# Side chains at the interface of a minibinder and a DUF7344 protein

The target is a DUF7344 domain-containing protein from Haloarculaceae.

Target sequence: MDGERGRREIERVLADRRRRYLLYCLHLHSTPQPLPDIADQVTVWETSDPATERLDERLEIYLSLYHDHLPELVEAGVVTYRQTEDDVDWDGRVTPERLDSRLERRLCEELDALLDAETCTFDCDDGGDIEP

Starting binder sequence: SISSAEIARNFDNNNPPIQRFRERLYREVDEMSDEERRENLRQLENFDFSRFSPEVRELAERLYGNPMEYLRQKLAQ

Co-folded model of the target and the binder:
């Protein structure tokens, strides 16, 4: 019951591409992650250019992450934001049944596409193909 | 950490995270070549502000204007 509500809320939050990209940054790097660093990575993924060459997009992405997306992620209990540090971390309370494998699969599949179609089954499921 | 309502309420030009982001951009401009500065300035001058919601647009225009002025100053040296 509660797990089903949490899954719907996570699915709703993940409907937005930039919210997904933010979560990929947390997955790929040590957390907490500074929001400016997240914006830099999202800029690279969206433009295929180094972030230093796209200040226009970095500004838009940073403002969008801060204003449009961070509140949604925090409200859904997926991340926490520390204003003094300007950084984002996973919410330690976000998984009332742990995030289900559906969330993990969605993250892995899209991330694999971002990393130029490397198969997700080897990177994202690095120990899960053997049943006890 | 702060609530989603506090994040939204704190969205303004004087917000310390936004000020620090601006300062980071200035430090990066300081380390750019003039060719990188010219390209960034061209992109900023051509940026379409209608991409922002009305609530964000006023702040965005200030935030974009500051880097553009700084780039122009560095290129004029």
């Amino acid at each position: 019951m509660d797990g089903e509500r949490g899954r719907r809320e996570i699915e709703r939050v993940l409907a937005d591409r930039r919210r997904r990209y933010l979560l990929y940054c947390l997955h790929l790097h040590s957390t907490p992650q500074p929001l400016p660093d997240i914006a830099d990575q999202v800029t690279v993924w969206e433009t295929s250019d180094p972030a230093t060459e796209r200040l226009d997009e970095r500004l838009e992405i940073y403002l969008s992450l801060y204003h449009d997306h961070l509140p949604e992620l925090v409200e859904a209990g997926v991340v926490t934001y520390r204003q003094t540090e300007d950084d984002v971390d996973w919410d330690g309370r976000v998984t009332p049944e742990r995030l289900d494998s559906r969330l993990e699969r969605r993250l892995c599949e899209e991330l694999d596409a971002l990393l130029d179609a490397e198969t997700c089954t080897f990177d994202c499921d690095d120990g899960g193909d053997i049943e006890p | 950490s702060i609530s989603s309502a506090e994040i939204a309420r704190n969205f303004d030009n004087n917000n310390p995270p936004i000020q620090r982001f601006r300062e980071r951009l200035y430090r990066e401009v300081d380390e750019m070549s003039d060719e990188e500065r010219r390209e960034n300035l061209r992109q900023l001058e051509n940026f379409d502000f209608s991409r922002f919601s009305p609530e964000v647009r006023e702040l965005a225009e200030r935030l974009y204007g500051n880097p553009m002025e700084y780039l122009r100053q560095k290129l004029a040296q």

Every structure and binding outcome described here is a computed prediction, not a measurement.

## The binder's middle helices

Is Q43R positive, negative or neutral for affinity? Positive, by prediction, so this variant becomes the running best. In binder helix 3, Gln43 hydrogen-bonds to the backbone of target Glu53 and rests against target Asp56. Arg43 gives up that bond, keeps the Asp56 contact and lies against target Arg54 despite their like charges. Binder Glu28 and Met32 also reach target Thr52, while binder Leu25 leaves target Leu59. Arginine may suit this largely acidic stretch, though it forms no salt bridge here.

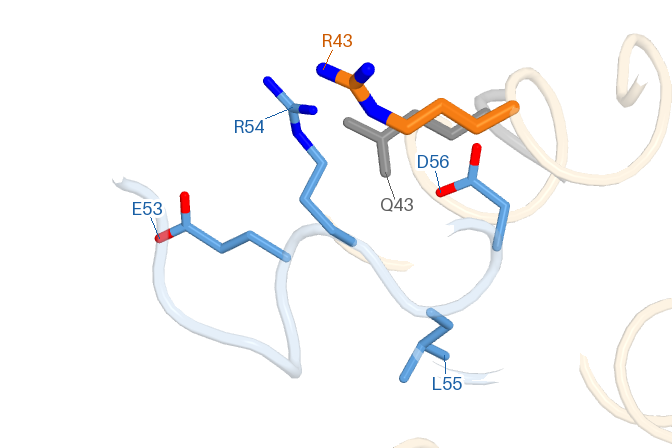
Q43R beside target Glu53, Arg54, Leu55 and Asp56, with the old side chain gray, the new one orange and target residues blue. Dashes in these pictures mark polar contacts in a single prediction; the description keeps to bonds found in a majority of the models.

Does the R24Y variant bind more tightly or more loosely than the running best? More loosely, the prediction says. Arg24, in binder helix 2, forms salt bridges with target Asp37 and Asp40. Tyrosine keeps the contact with target Pro36 but offers the aspartates only a hydrogen bond to Asp40. This acidic pair probably needs a positive partner.

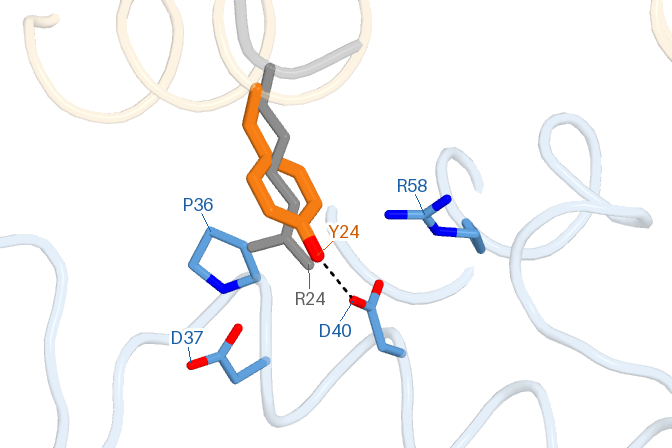
R24Y with target Pro36, Asp37, Asp40 and Arg58.

What should F21K do to complex formation? It is predicted to disfavor it. Phe21, also in binder helix 2, sits among target Pro36, Arg58, Leu59 and Tyr62. Lysine still touches Pro36 and Tyr62, and adds a hydrogen bond to Tyr62 and a salt bridge to target Asp86. These apparently fail to repay the cost of putting a charge in a largely nonpolar site.

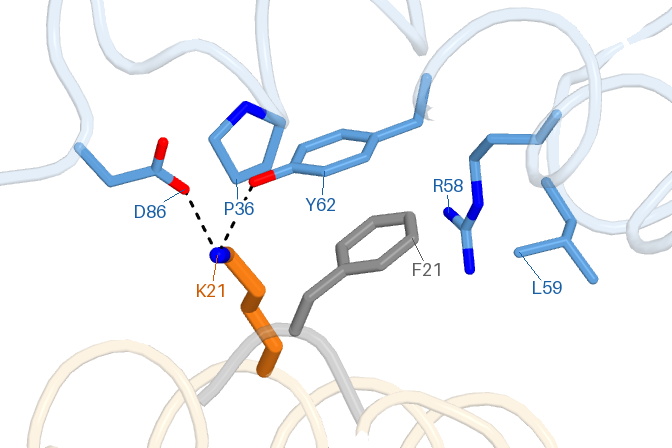
F21K with target Pro36, Arg58, Leu59, Tyr62 and Asp86.

## The binder's loops

Where does S3F stand relative to the running best? Level with it in predicted binding. Ser3, in the binder's opening loop, only grazes target Val74, whereas phenylalanine covers both Val74 and Pro71. However, binder Ile2 loses its packing against target Tyr81 and Gln83, and binder Ser4 leaves Pro71, so gains and losses may cancel.

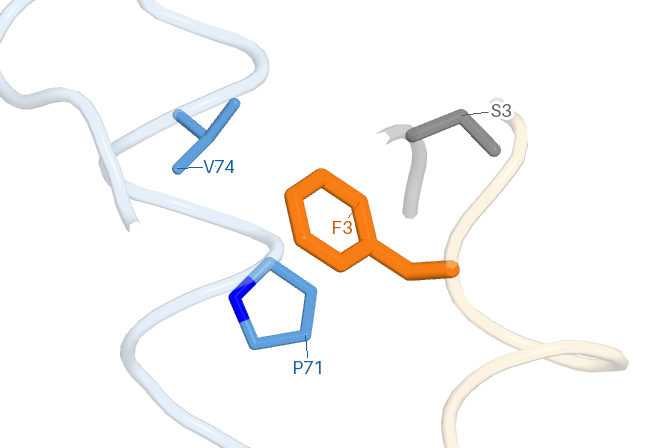
S3F near target Pro71 and Val74, with the old binder laid onto the new pose.

Is the binder worse after F52E? Yes, it is predicted to bind worse. Binder Phe52 extends from a loop onto target Glu60 and Leu63. Glutamate loses that packing and brings a negative charge near target Glu60 and Asp68, while binder Arg51 loses its salt bridges to target Glu57 and Glu60. Repulsion is a likely cause.

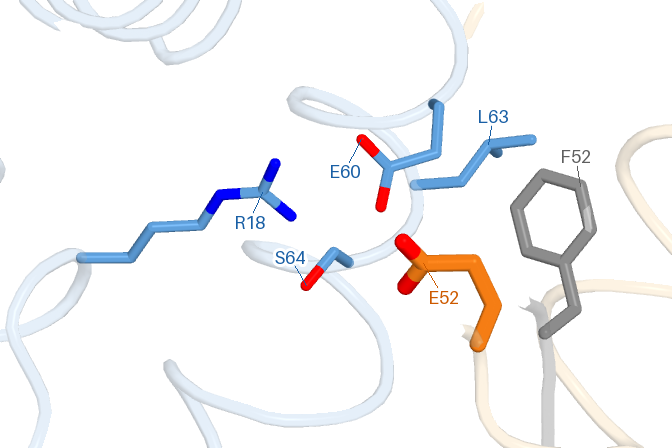
F52E with target Arg18, Glu60, Leu63 and Ser64.

What does F52I, at the same position, do to affinity? It leaves predicted affinity about unchanged. Isoleucine stays against target Glu60 but no longer reaches target Leu63. Since both replacements lose that leucine, the comparison suggests that glutamate's charge matters more than the missing ring.

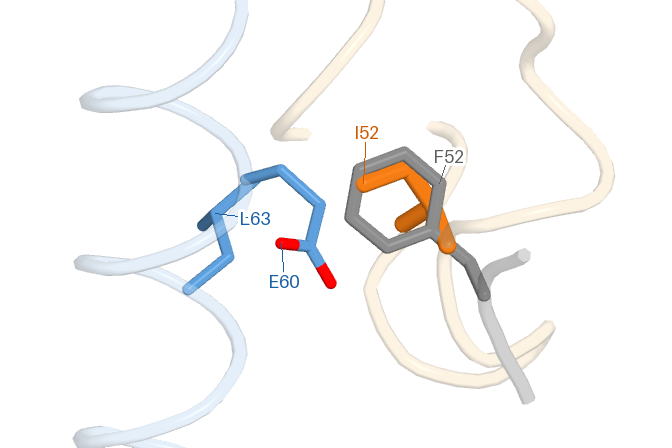
F52I with target Glu60 and Leu63.

## The helical face toward target Thr52 to Tyr81

How would you rate N40K for affinity? Strongly negative, by prediction. Asn40, in binder helix 3, hydrogen-bonds to the backbone of target Thr52 and Leu55 and nestles against Leu55. Lysine makes neither bond and touches target Glu53 instead. Binder Met32 also loses Thr52 and Leu55, and a new salt bridge from binder Arg43 to target Asp56 does not compensate. The short amide seems to anchor this region with a geometry that a long lysine cannot match.

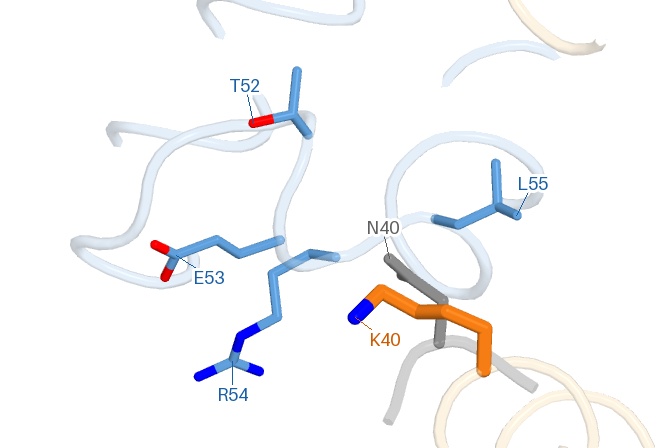
N40K with target Thr52, Glu53, Arg54 and Leu55.

Does P67I make binding tighter or looser? Tighter, as modelled, and the running best now carries Q43R/P67I. Pro67, in binder helix 4, has no lasting contact with the target, and isoleucine only brushes target Leu55 and Leu59. Binder Leu25 regains Leu59, while binder Glu28 and Met32 leave target Thr52 and binder Asn10 loses its hydrogen bond to target Gln83. These contacts hardly explain the gain. Proline lacks the backbone NH used in helical hydrogen bonds, so replacing it may steady the helix.

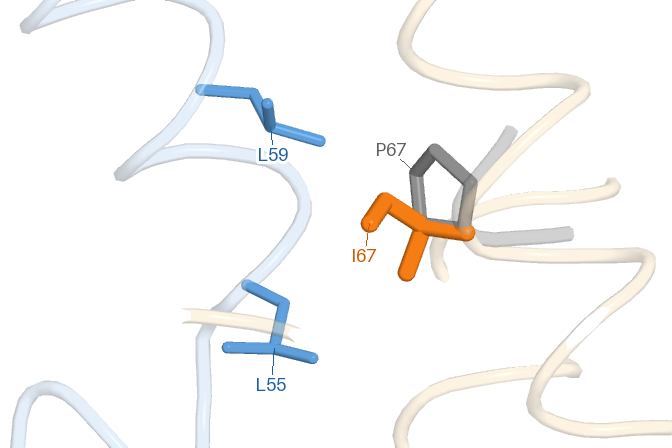
P67I with target Leu55 and Leu59.

How does L44I affect complex formation? It is predicted to have little effect. Both leucine and isoleucine reach from binder helix 3 to target Asp56, so the branching of the side chain seems unimportant here.

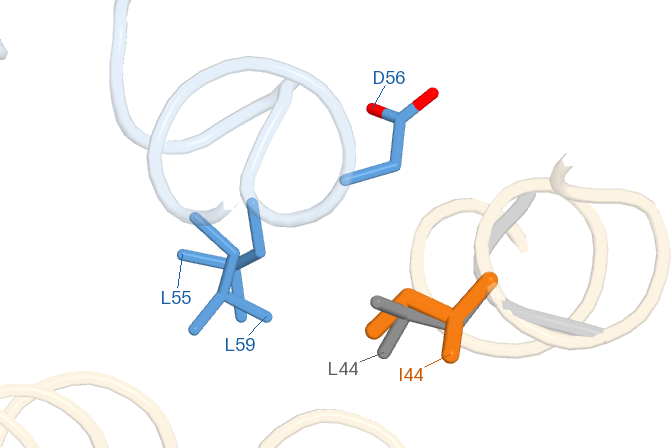
L44I with target Leu55, Asp56 and Leu59.

Where does I7H place the binder against the running best? About level in predicted binding. Ile7, in binder helix 1, contacts target Tyr66, Leu70, Pro71, Val74 and Tyr81. Histidine loses Leu70 and Val74 but hydrogen-bonds to the backbone of Tyr66, which may compensate. Binder Ile2 also lets go of Tyr81 without evident cost.

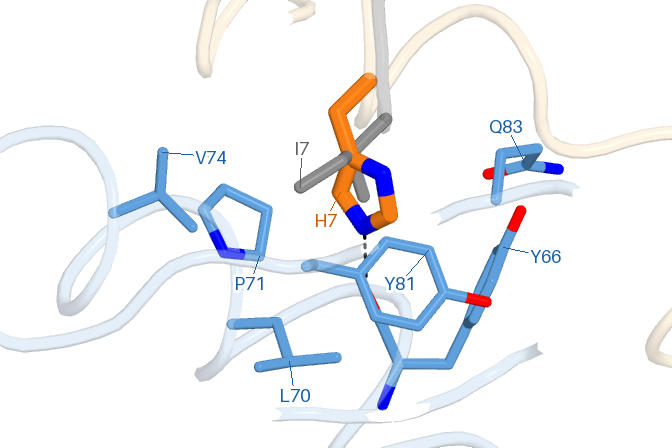
I7H with target Tyr66, Leu70, Pro71, Val74 and Tyr81.

Does V29F make a worse binder? Yes, predicted binding is weaker. Val29, in binder helix 2, scarcely reaches target Leu55. Phenylalanine settles against it, as do binder Leu25 and Leu44, but binder Met32 loses that contact and binder Tyr64 loses its packing against target Asp56. The bulky ring may disturb neighbors that already fit well.

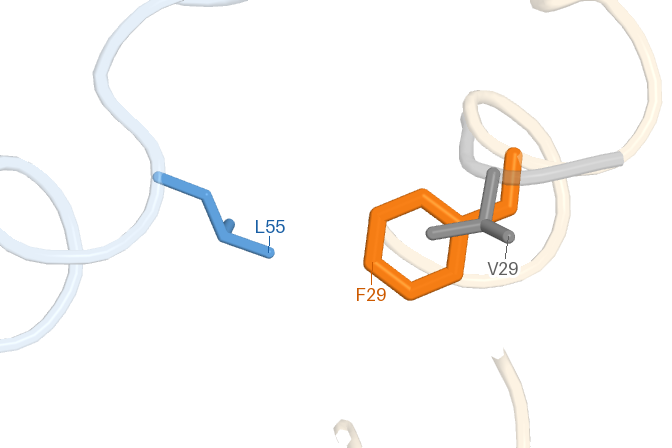
V29F with target Leu55.

What does A60K do to affinity? It is predicted to lower it. Ala60, in binder helix 4, lies just at the edge of target Leu63. Lysine makes fuller contact, but binder Phe52 and Val56 both lose theirs with that leucine. A long, charged side chain probably crowds out better-suited nonpolar partners.

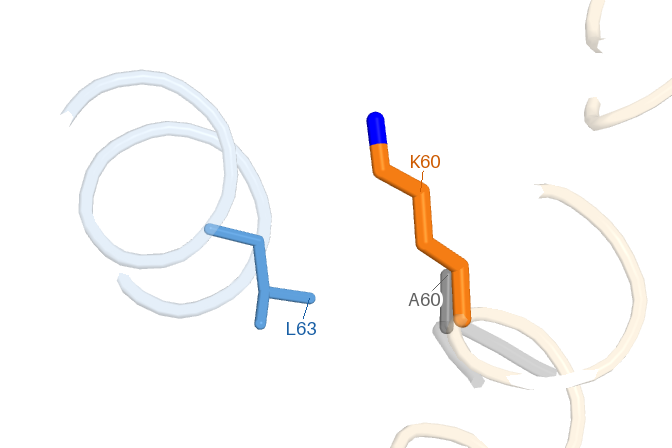
A60K with target Leu63.

## Contacts with the target's backbone

Is I2R positive, negative or neutral for affinity? Neutral, according to the prediction. In the binder's opening loop, Ile2 makes a backbone-to-backbone hydrogen bond with target Tyr81 and lies against Tyr81 and Gln83. Arginine retains only the Gln83 contact. As in the I7H trial, this pairing with Tyr81 appears dispensable.

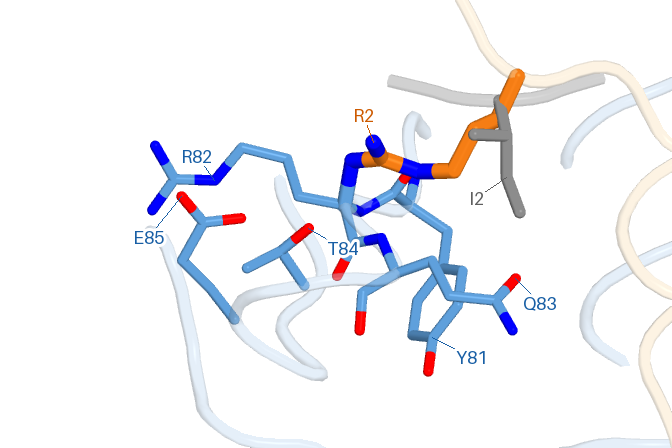
I2R beside the target stretch from Tyr81 to Glu85.

Does the R20K variant hold the target more tightly or more loosely? Neither; it is expected to bind about as well. From binder helix 2, either side chain hydrogen-bonds to the backbone of target Thr84, so lysine seems an adequate substitute. Nearby, binder Asn10 takes over from Asn15 in hydrogen-bonding to target Gln83.

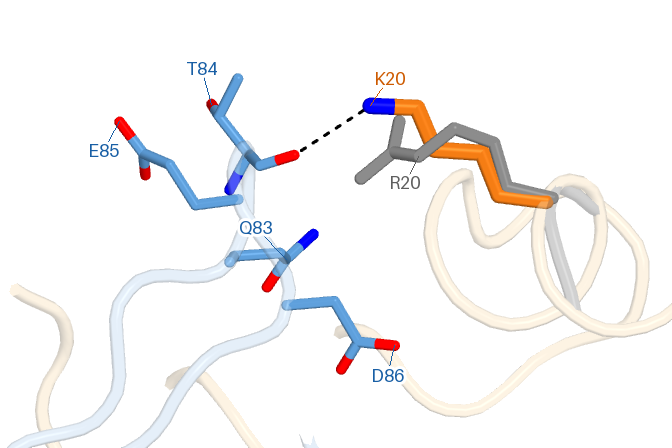
R20K with target Gln83, Thr84, Glu85 and Asp86.

What would you expect Y64F to do to complex formation? The prediction leaves it essentially unaffected. Tyr64, in binder helix 4, hydrogen-bonds to the backbone of target Asp56 and Glu60. Phenylalanine lacks the hydroxyl and loses those bonds, but still rests on target Asp56 and Leu59. The ring may be the more useful part.

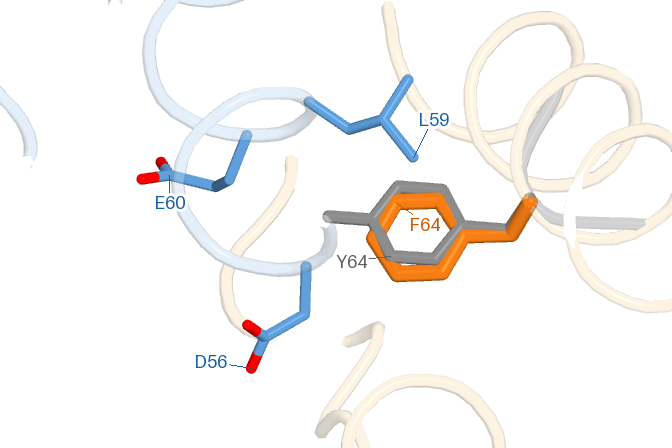
Y64F with target Asp56, Leu59 and Glu60.

## Packing against the target's helices

Is I7F ahead of the running best, behind it or level? Level, in computed binding. Like binder Ile7, phenylalanine meets target Tyr66, Leu70, Pro71, Val74 and Tyr81. Together with the histidine trial, this suggests a patch that accepts several shapes without rewarding extra bulk.

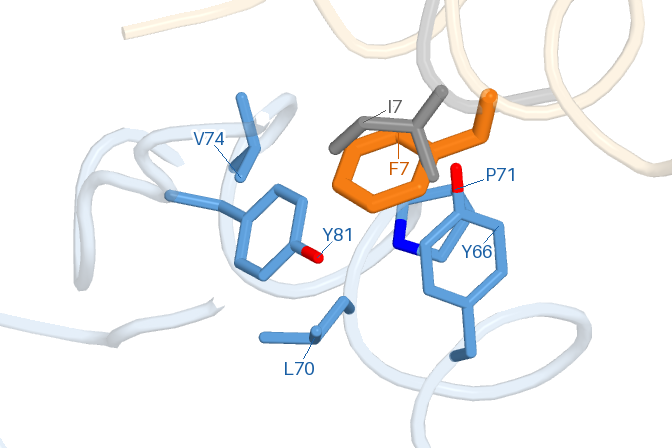
I7F with target Tyr66, Leu70, Pro71, Val74 and Tyr81.

Is the binder any worse after F47N? No, it is predicted to bind about the same. Binder Phe47 leans from a loop onto target Asp56 and Glu60, while asparagine finds no stable partner. Binder Arg51 trades its salt bridge with Glu60 for simple packing, and binder Leu59 replaces Phe52 against target Leu63. Such rearrangement may absorb the loss.

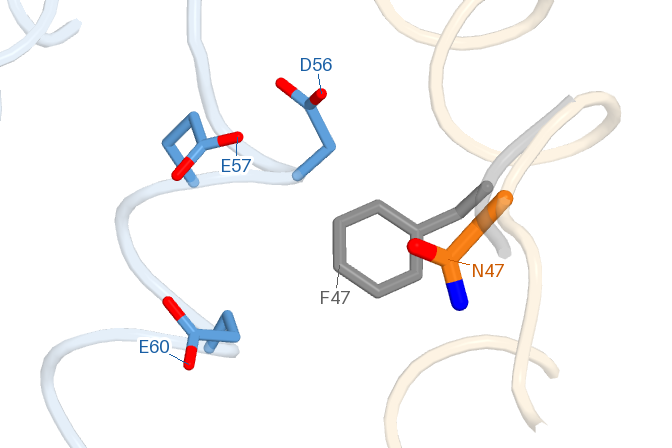
F47N with target Asp56, Glu57 and Glu60.

What happens to affinity with S4V? Predicted affinity stays about where it is. Ser4, in binder helix 1, touches target Pro71 and hydrogen-bonds to target Glu75. Valine cannot make that bond but lies against both residues, apparently an even trade.

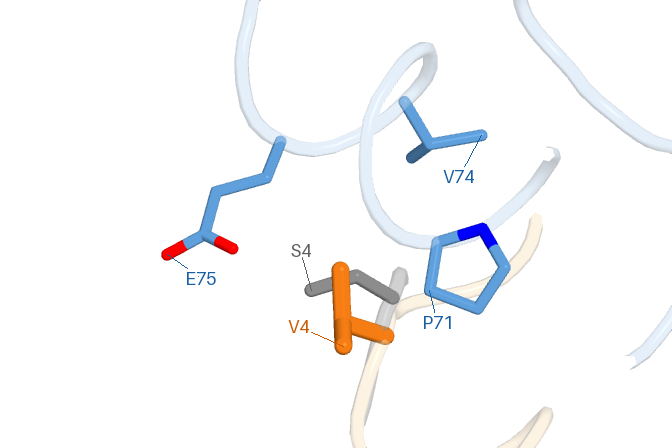
S4V with target Pro71, Val74 and Glu75.

How would you rate F21L for affinity? Neutral, as predicted. In the running best, binder Phe21 contacts target Pro36, Leu59 and Tyr62, and leucine keeps only Tyr62. Since a smaller nonpolar residue is tolerated, lysine's earlier penalty more plausibly comes from its charge than from lost packing.

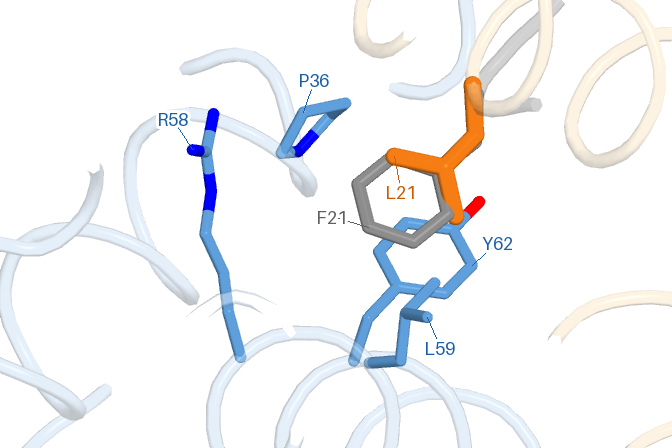
F21L with target Pro36, Arg58, Leu59 and Tyr62.

## The interface as a whole

The best design overall carries Q43R/P67I. It is predicted to bind far better than the starting design, and its interface is modelled with confidence.

Final binder sequence: SISSAEIARNFDNNNPPIQRFRERLYREVDEMSDEERRENLRRLENFDFSRFSPEVRELAERLYGNIMEYLRQKLAQ

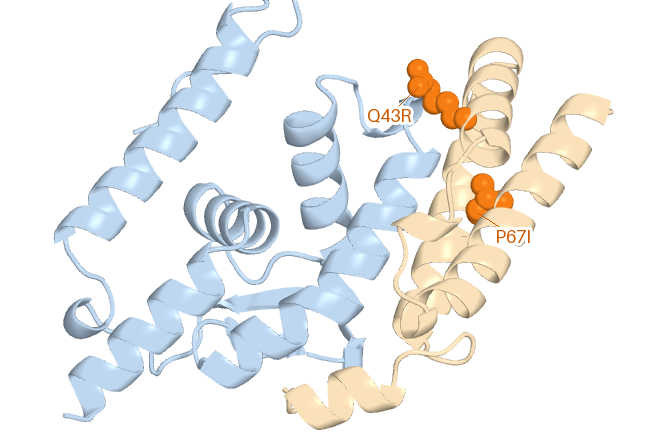
The final complex, with the target pale blue, the binder pale orange and the changed side chains, Arg43 and Ile67, as orange spheres.

So what does this target want from a binder? The predictions favor two polar anchors: binder Asn40 against the backbone of target Thr52 and Leu55, and binder Arg24 against target Asp37 and Asp40. They also prefer arginine to glutamine at binder position 43, and isoleucine to proline at 67, perhaps for the sake of the helix.

At binder positions 21 and 52, the predictions favor nonpolar side chains, which need not be aromatic. At 29 and 60, they favor the small valine and alanine, which seem to leave room for neighbors around target Leu55 and Leu63. Binder positions 2, 3, 4, 7, 20, 44, 47 and 64 tolerate the changes tried, each taken singly.

What they disfavor in the binder is a positive charge at 21, a negative charge at 52, a large side chain at 29 or 60, and the loss of either anchor, above all Asn40.